# Fitting a minibinder to a loop of an HNH domain protein

How can one small protein cover greasy side chains, pair with polar backbone groups and accommodate both positive and negative charges? This site on an HNH domain-containing protein from Corynebacterium poses all three problems, with a largely hydrophobic loop set among arginines and glutamates. The structures and binding effects described here may be plausible, but all are computed and none is measured.

Target sequence: MGRRKKMPVEVARVVGDRAAGRCEAMVFPVCTGGAEQLHHRKYRSRGGEHTVTNLVFICKACHDWAHAHPKESAEIGLSVHTWQEPGEVPVAYRGRPAVLDDAGGVTYSIMEG

Starting binder, 94 residues: MSRRYRRFLRRQARRHVRPVFRRLSRRGGRRRFRRFLRELARNPAFILDLIERGEPPTIAPGLPPEIAEAVDAFVAAARRNKARFLREMREALR

Here is the predicted structure of the unmutated complex.
Amino acid sequence: MGRRKKMPVEVARVVGDRAAGRCEAMVFPVCTGGAEQLHHRKYRSRGGEHTVTNLVFICKACHDWAHAHPKESAEIGLSVHTWQEPGEVPVAYRGRPAVLDDAGGVTYSIMEG
Amino acid sequence: MSRRYRRFLRRQARRHVRPVFRRLSRRGGRRRFRRFLRELARNPAFILDLIERGEPPTIAPGLPPEIAEAVDAFVAAARRNKARFLREMREALR
């Protein structure tokens, strides 16, 4: 199936608004804080699309970490497998597991306090 | 990175975090504590952000289990006297 060549402006806008300038991963100890790069959770080479659920806006350090640590990234949902749908796989969203939707929503798992 | 900042972090971490490593680390607690300090010091803007908002970070998988508790202990201690901690941290960063 063909991959899109360019990021749709509306998708980038929704993801940017969701991030509000802050790294959406915040991986300790690497994170530098800012939203800098759009990261595809399902990689383009694996059929990943330019969608709000497949993208997280993260700092360069977290992006580099995610690429260098594929097993760990999958464990926290920063990467997803080819058979997974990004909107159904939780991601460690600023330290809390969350499911992302196409409208820019973030639904956190219910956790004991 | 500023020597004042590193000294500030060491003082705060020694008071509030070192006991976590003594309690939870089976071996090498002092070495692991020093490593934690190096990692904590790397990105001061990130630490300021954690303390300002009180939100946890994502702990990289594969780190020793005491790391998550150590980060929690540091942030909790800083937030007990948040305004003073942030003032002193910002002064140390100058």

Each design introduces mutations into the current lead, the best binder so far, which at first is the starting sequence.

## Design 1

Q: Binder Asn43 hydrogen-bonds to the backbone of target Pro29 and Cys31, while binder Phe46 rests against target Met26, Phe28 and Cys31. Does p.Asn43Met/p.Phe46Tyr give better predicted affinity than the current lead has?

A: No, predicted affinity is about equal, and the lead stays. Met43 trades hydrogen bonds for nonpolar contact, and Tyr46 bonds to the backbone of target Met26. Gains and losses may cancel.

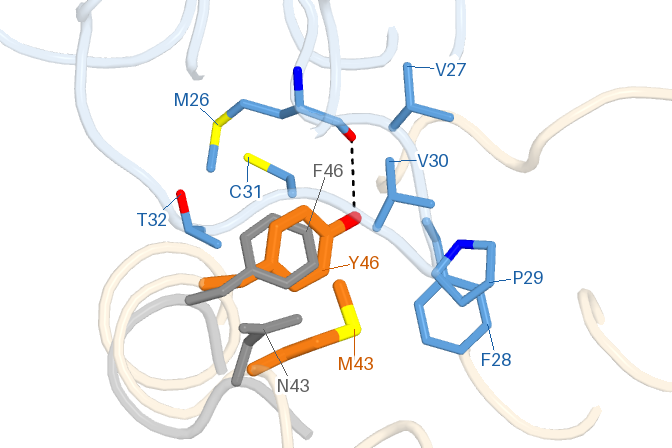
Binder p.Asn43Met/p.Phe46Tyr beside target Met26 through Thr32, with old side chains gray, new ones orange and target residues blue. These views use one predicted model apiece and draw its polar contacts as dashes; some don't hold up in repeat predictions, and the text doesn't count them.

## Design 2

Q: Binder Glu39, in helix 2, touches target Pro29, and Pro57, in a binder loop, touches target Phe28. Could you tell me whether p.Glu39Lys/p.Pro57Leu improves predicted affinity?

A: No, predicted affinity drops sharply, and the pair is discarded. Both new residues keep the same partners, so the contacts do not explain the loss.

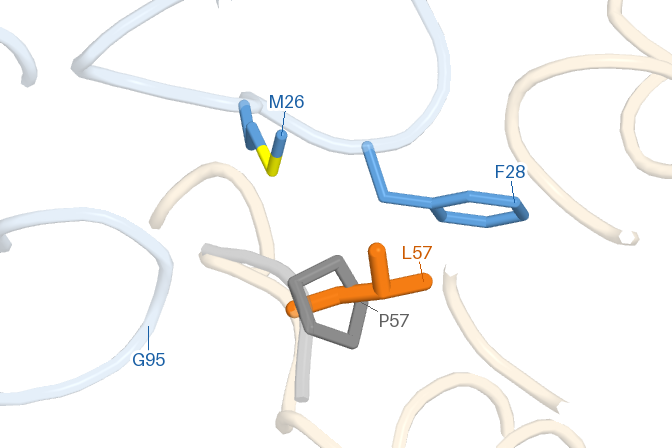
Binder p.Pro57Leu with target Met26, Phe28 and Gly95.

## Design 3

Q: Binder loop residue Pro56 grazes target Arg94, Gly95 and Arg96, while binder Val71, in helix 4, meets target Phe28. Should I prioritize p.Pro56Glu/p.Val71Tyr when choosing binders to make?

A: No, deprioritize it; predicted binding falls steeply. No reliable bound arrangement emerges. Losing proline may loosen the loop, or tyrosine may crowd target Phe28.

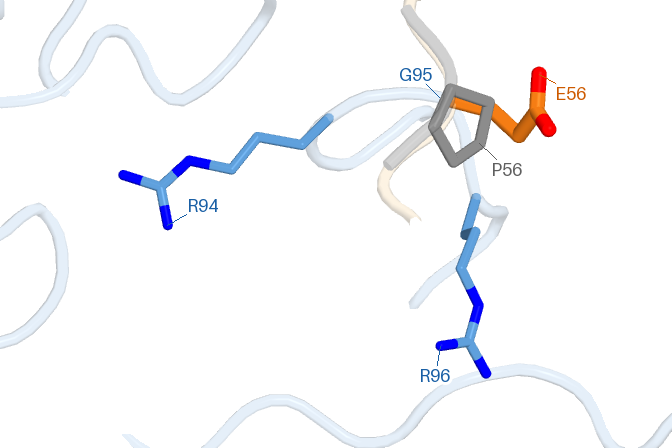
Binder p.Pro56Glu near target Arg94, Gly95 and Arg96.

## Design 4

Q: In the binder loop, Thr58 hydrogen-bonds to the backbone of target Ala25, Ala92 and Gly95, and Leu63 brushes target Phe28 and Pro29. If we make p.Thr58Val/p.Leu63Met, do we lose predicted affinity?

A: Yes, predicted affinity falls greatly, so the lead stands. The binder cannot be placed with confidence. Valine resembles threonine in shape but lacks its hydroxyl, making lost hydrogen bonds a likely cause, though Met63 may contribute.

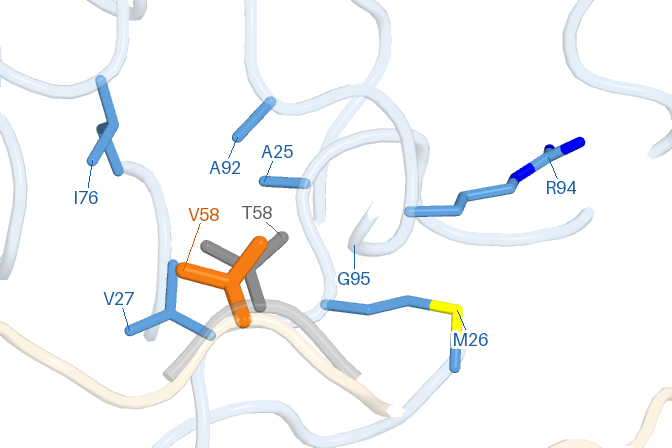
Binder p.Thr58Val among target residues including Ala25, Val27, Ala92 and Gly95.

## Design 5

Q: Binder Glu39 contacts target Pro29, and binder loop residue Glu55 forms a salt bridge with target Arg22. Does p.Glu39Asp/p.Glu55Val give better modelled affinity than the current lead has?

A: No, modelled affinity is poorer, and neither mutation is kept. Asp39 touches target Phe28 and Pro29, while Val55 lies against target Arg96. The lost salt bridge may outweigh these contacts.

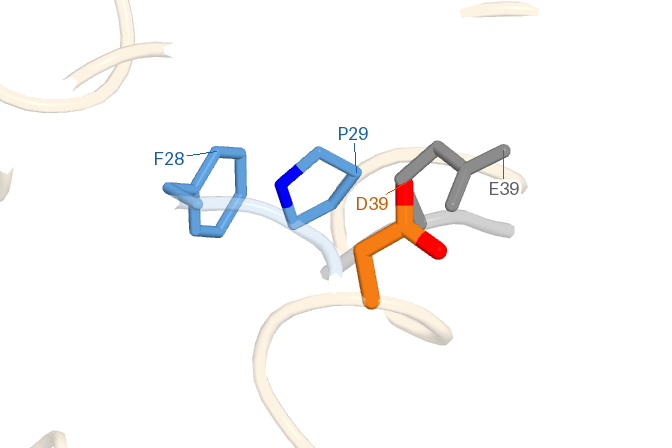
Binder p.Glu39Asp beside target Phe28 and Pro29.

## Design 6

Q: Binder Arg42, in helix 2, skims target Pro29 and Val30. Binder Phe46, in helix 3, covers target Met26, Phe28 and Cys31. Would you tell me whether p.Arg42Met/p.Phe46Leu improves computed affinity?

A: No, computed affinity is steady, and the lead is unchanged. Met42 finds no lasting partner, and Leu46 retains only target Cys31. In this pairing, an aromatic ring at position 46 seems dispensable.

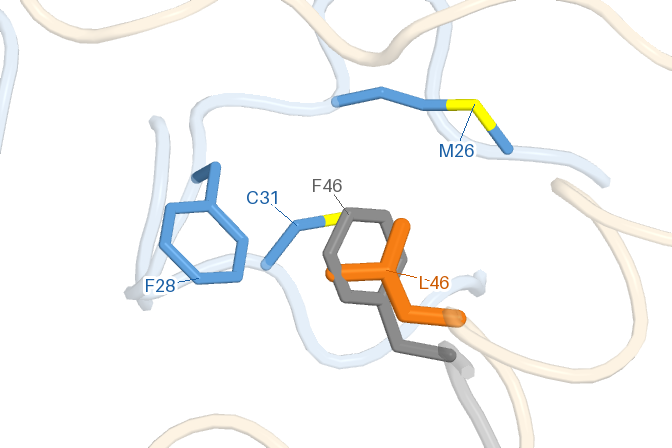
Binder p.Phe46Leu with target Met26, Phe28 and Cys31.

## Design 7

Q: Binder Phe36, in helix 2, leans on target Phe28. Binder Arg53, in helix 3, lies against the similarly charged target Arg22. Should p.Phe36Leu/p.Arg53Lys be a priority?

A: No, pass it over; predicted binding falls. Both residues keep their partners, and lysine preserves the positive charge beside target Arg22. The smaller leucine may cover target Phe28 less well, but the contacts give no clear cause.

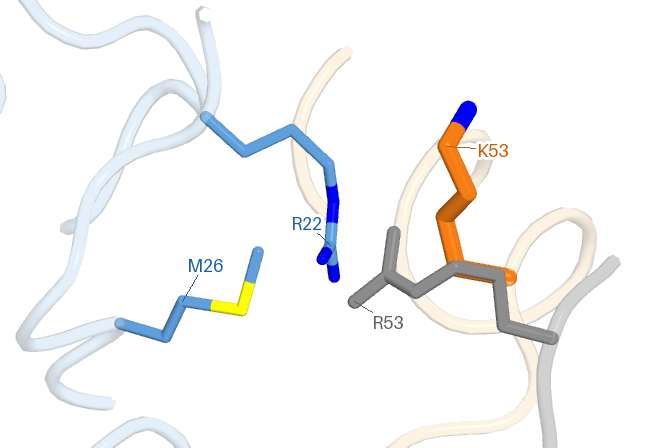
Binder p.Arg53Lys near target Arg22 and Met26.

## Design 8

Q: Binder Pro56 lightly touches target Arg94 through Arg96. Binder Ala60, in the same loop, pairs backbones with target Phe28 and contacts target Trp65. If we make p.Pro56Glu/p.Ala60Val, do we lose expected affinity?

A: Yes, expected affinity falls far, and the lead remains. The bound geometry is uncertain. Glu56 is a suspect shared with design 3, although branched valine could also disturb the backbone pairing.

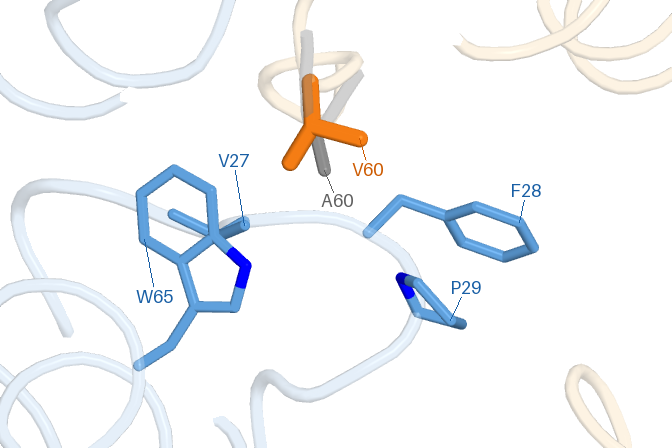
Binder p.Ala60Val with target Val27, Phe28, Pro29 and Trp65.

## Design 9

Q: Binder Arg53 and Glu55 both face target Arg22, one with a like charge and one through a salt bridge. Does p.Arg53Ser/p.Glu55Asp give better predicted affinity than the current lead has?

A: Yes, predicted affinity is better, and this becomes the current lead. Ser53 hydrogen-bonds to target Arg22, while Asp55 forms salt bridges with target Arg22 and Arg96 and touches Met26. Binder Asn43 also gains a bond to the backbone of target Val30. Less repulsion and better charge pairing probably help, but the mutations' shares cannot be separated.

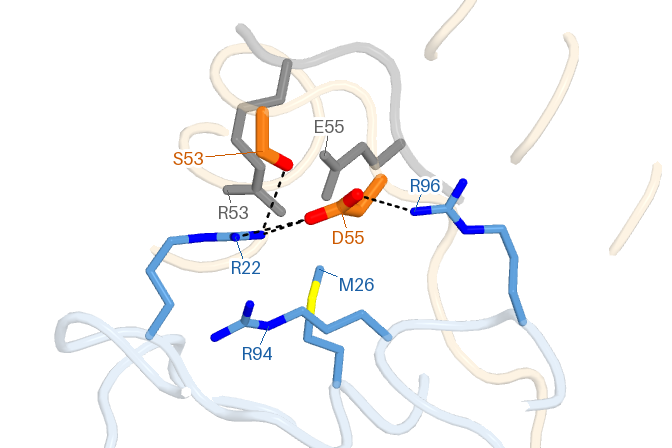
Binder p.Arg53Ser/p.Glu55Asp with target Arg22, Met26, Arg94 and Arg96.

## Design 10

Q: Binder Arg42 only skims target Pro29 and Val30, while binder Asp55 bridges target Arg22 and Arg96. Could you tell me whether p.Arg42Trp/p.Asp55Glu improves modelled affinity?

A: No, modelled affinity drops heavily, and the pair is set aside. Trp42 makes no consistent contact. Glu55 keeps target Arg22 but loses Arg96 and Met26, and binder Asn43 loses hydrogen bonds. The shorter acid may fit better here, though tryptophan could share the blame.

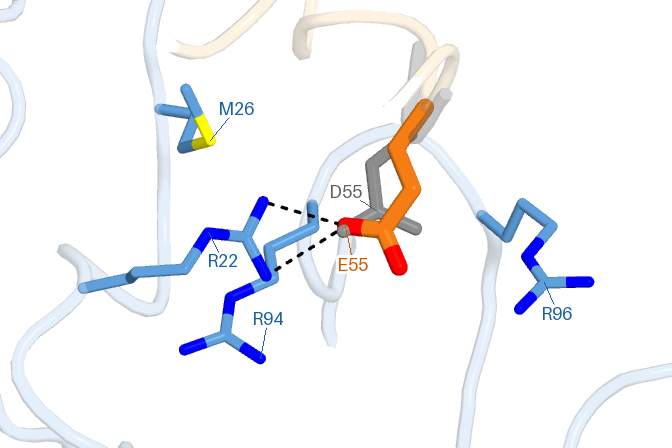
Binder p.Asp55Glu with target Arg22, Met26, Arg94 and Arg96.

## Design 11

Q: Binder loop residue Pro61 nestles against the target's helical residues Trp65, Glu72, Glu75 and Ile76, and binder Val71 meets target Phe28. Should I prioritize p.Pro61Leu/p.Val71Trp?

A: No, deprioritize it; computed binding falls sharply. The complex is too uncertain to assign contacts. Both replacements are larger, and either may overfill its space.

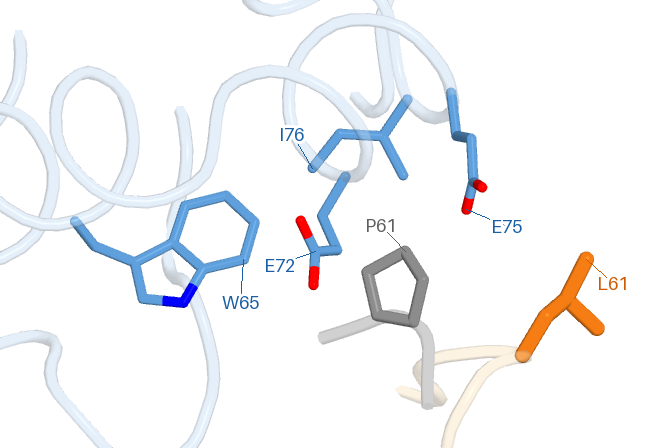
Binder p.Pro61Leu, overlaid on the current lead's pose, with target Trp65, Glu72, Glu75 and Ile76.

## Design 12

Q: Binder Pro56 now rests on target Gly95 and Arg96, while binder Pro61 occupies the patch around target Trp65 and Ile76. If we make p.Pro56Gln/p.Pro61Met, do we lose predicted affinity?

A: Yes, the predicted loss is large, and both prolines stay. The variant has no dependable placement. Proline restricts backbone motion, so these rings may hold the loop in its binding shape.

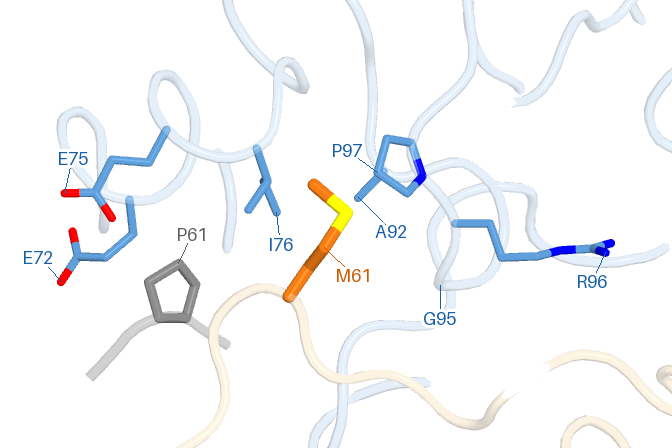
Binder p.Pro61Met, overlaid on the current lead's pose, near target Glu72, Glu75, Ile76 and Ala92.

## Design 13

Q: In the binder loop, Ile59 contacts target Phe28 and Ala60 contacts target Trp65. Does p.Ile59Leu/p.Ala60Glu give better expected affinity than the current lead has?

A: No, expected affinity is much poorer, and the lead holds. Both partners are retained, so the contacts leave the result unexplained. One possibility is repulsion between Glu60 and target Glu72; another is a poorer fit for leucine.

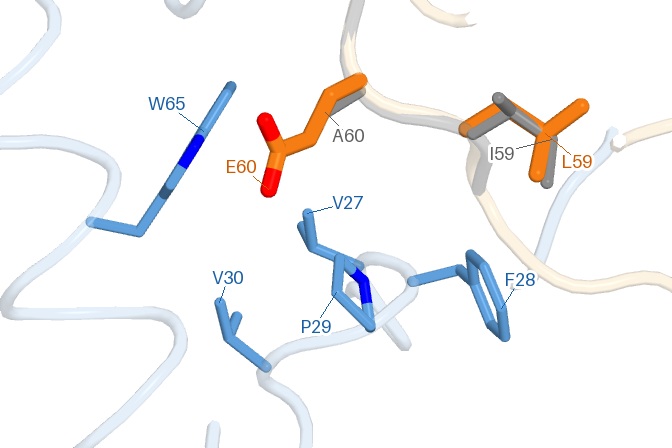
Binder p.Ile59Leu/p.Ala60Glu with target Val27 through Val30 and Trp65.

## Design 14

Q: Binder Phe46 covers target Met26, Val27, Phe28 and Cys31, and binder Pro56 meets target Gly95 and Arg96. May I ask whether p.Phe46Tyr/p.Pro56Trp improves predicted affinity?

A: No, predicted affinity drops steeply, and neither mutation is adopted. Tyr46 bonds to the backbone of target Met26, and Trp56 pairs backbones with target Arg94 and Gly95, but binder Glu39 and Asn43 lose contacts. Tyr46 is tolerated in design 1, albeit in another background, so suspicion leans toward replacing Pro56.

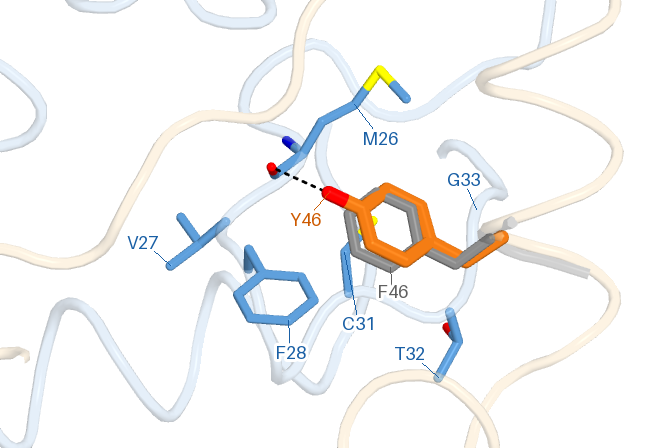
Binder p.Phe46Tyr near target Met26, Phe28, Cys31 and Thr32.

## Design 15

Q: From binder helix 3, Asp49 forms a salt bridge with target Arg22, and Ser53 hydrogen-bonds to it. Should I prioritize making p.Asp49Ala/p.Ser53Arg?

A: No, leave it aside; modelled binding falls greatly. Ala49 merely grazes target Met26, Arg53 returns a positive charge beside target Arg22, and binder Asn43 loses hydrogen bonds. Exchanging attraction for repulsion probably accounts for much of the loss.

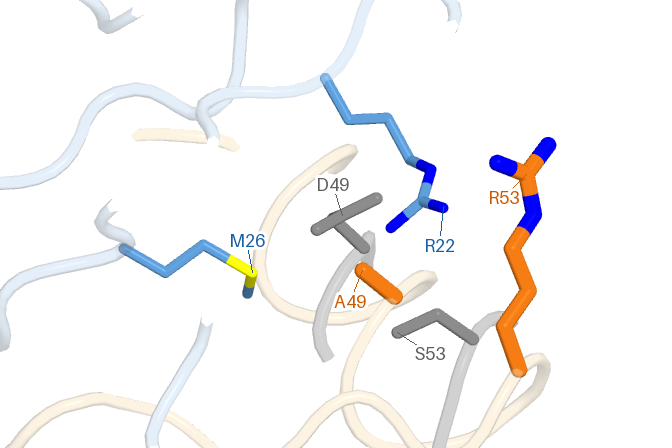
Binder p.Asp49Ala/p.Ser53Arg with target Arg22 and Met26.

## Design 16

Q: Binder Ala60 touches target Trp65, and binder Ile67, in helix 4, sits against target Phe28. If we make p.Ala60Arg/p.Ile67Phe, do we lose predicted affinity?

A: No, we gain predicted affinity, and this becomes the current lead. Arg60 forms a salt bridge with target Glu72, hydrogen-bonds to His69, lies along Pro29 and Trp65, and pairs backbones with Phe28. Phe67 hardly reaches target Phe28. Arginine's reach and charge offer the likelier explanation, although neither mutation is tested alone.

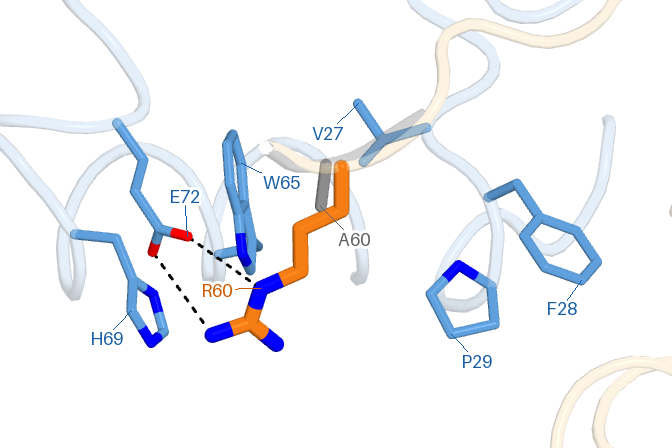
Binder p.Ala60Arg with target Phe28, Pro29, Trp65, His69 and Glu72.

## What the target asks of a binder

The best design overall is design 16, which carries p.Arg53Ser/p.Glu55Asp/p.Ala60Arg/p.Ile67Phe and is predicted to bind better than the start.

Final sequence: MSRRYRRFLRRQARRHVRPVFRRLSRRGGRRRFRRFLRELARNPAFILDLIESGDPPTIRPGLPPEFAEAVDAFVAAARRNKARFLREMREALR

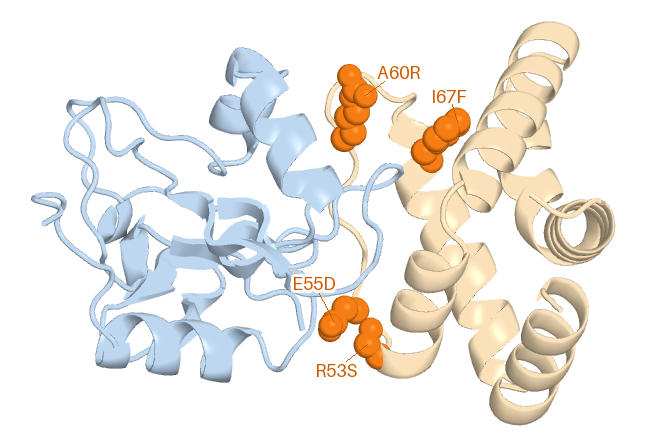
The whole final complex, with the target pale blue, the binder pale orange and side chains that differ from the start as orange spheres.

Because mutations come in pairs, preferences at single positions remain inferences. The predictions favor a binder loop that follows the target's backbone, with a hydroxyl at Thr58 and prolines at 56, 57 and 61. They also favor nonpolar cover for target Phe28, supplied by binder residues including Phe36, Pro57, Ile59 and a compact Val71. Binder positions 43 and 46 appear more adaptable.

Around this core, the predictions favor complementary charges. Target Arg22 is best met by aspartates at binder positions 49 and 55 and a small polar serine at 53, while target His69 and Glu72 suit a long, positive arginine at binder position 60. The changes to avoid are positive charge beside target Arg22, an acid at binder position 60, bulky aromatics at 71, and loss of the loop's prolines or threonine hydroxyl.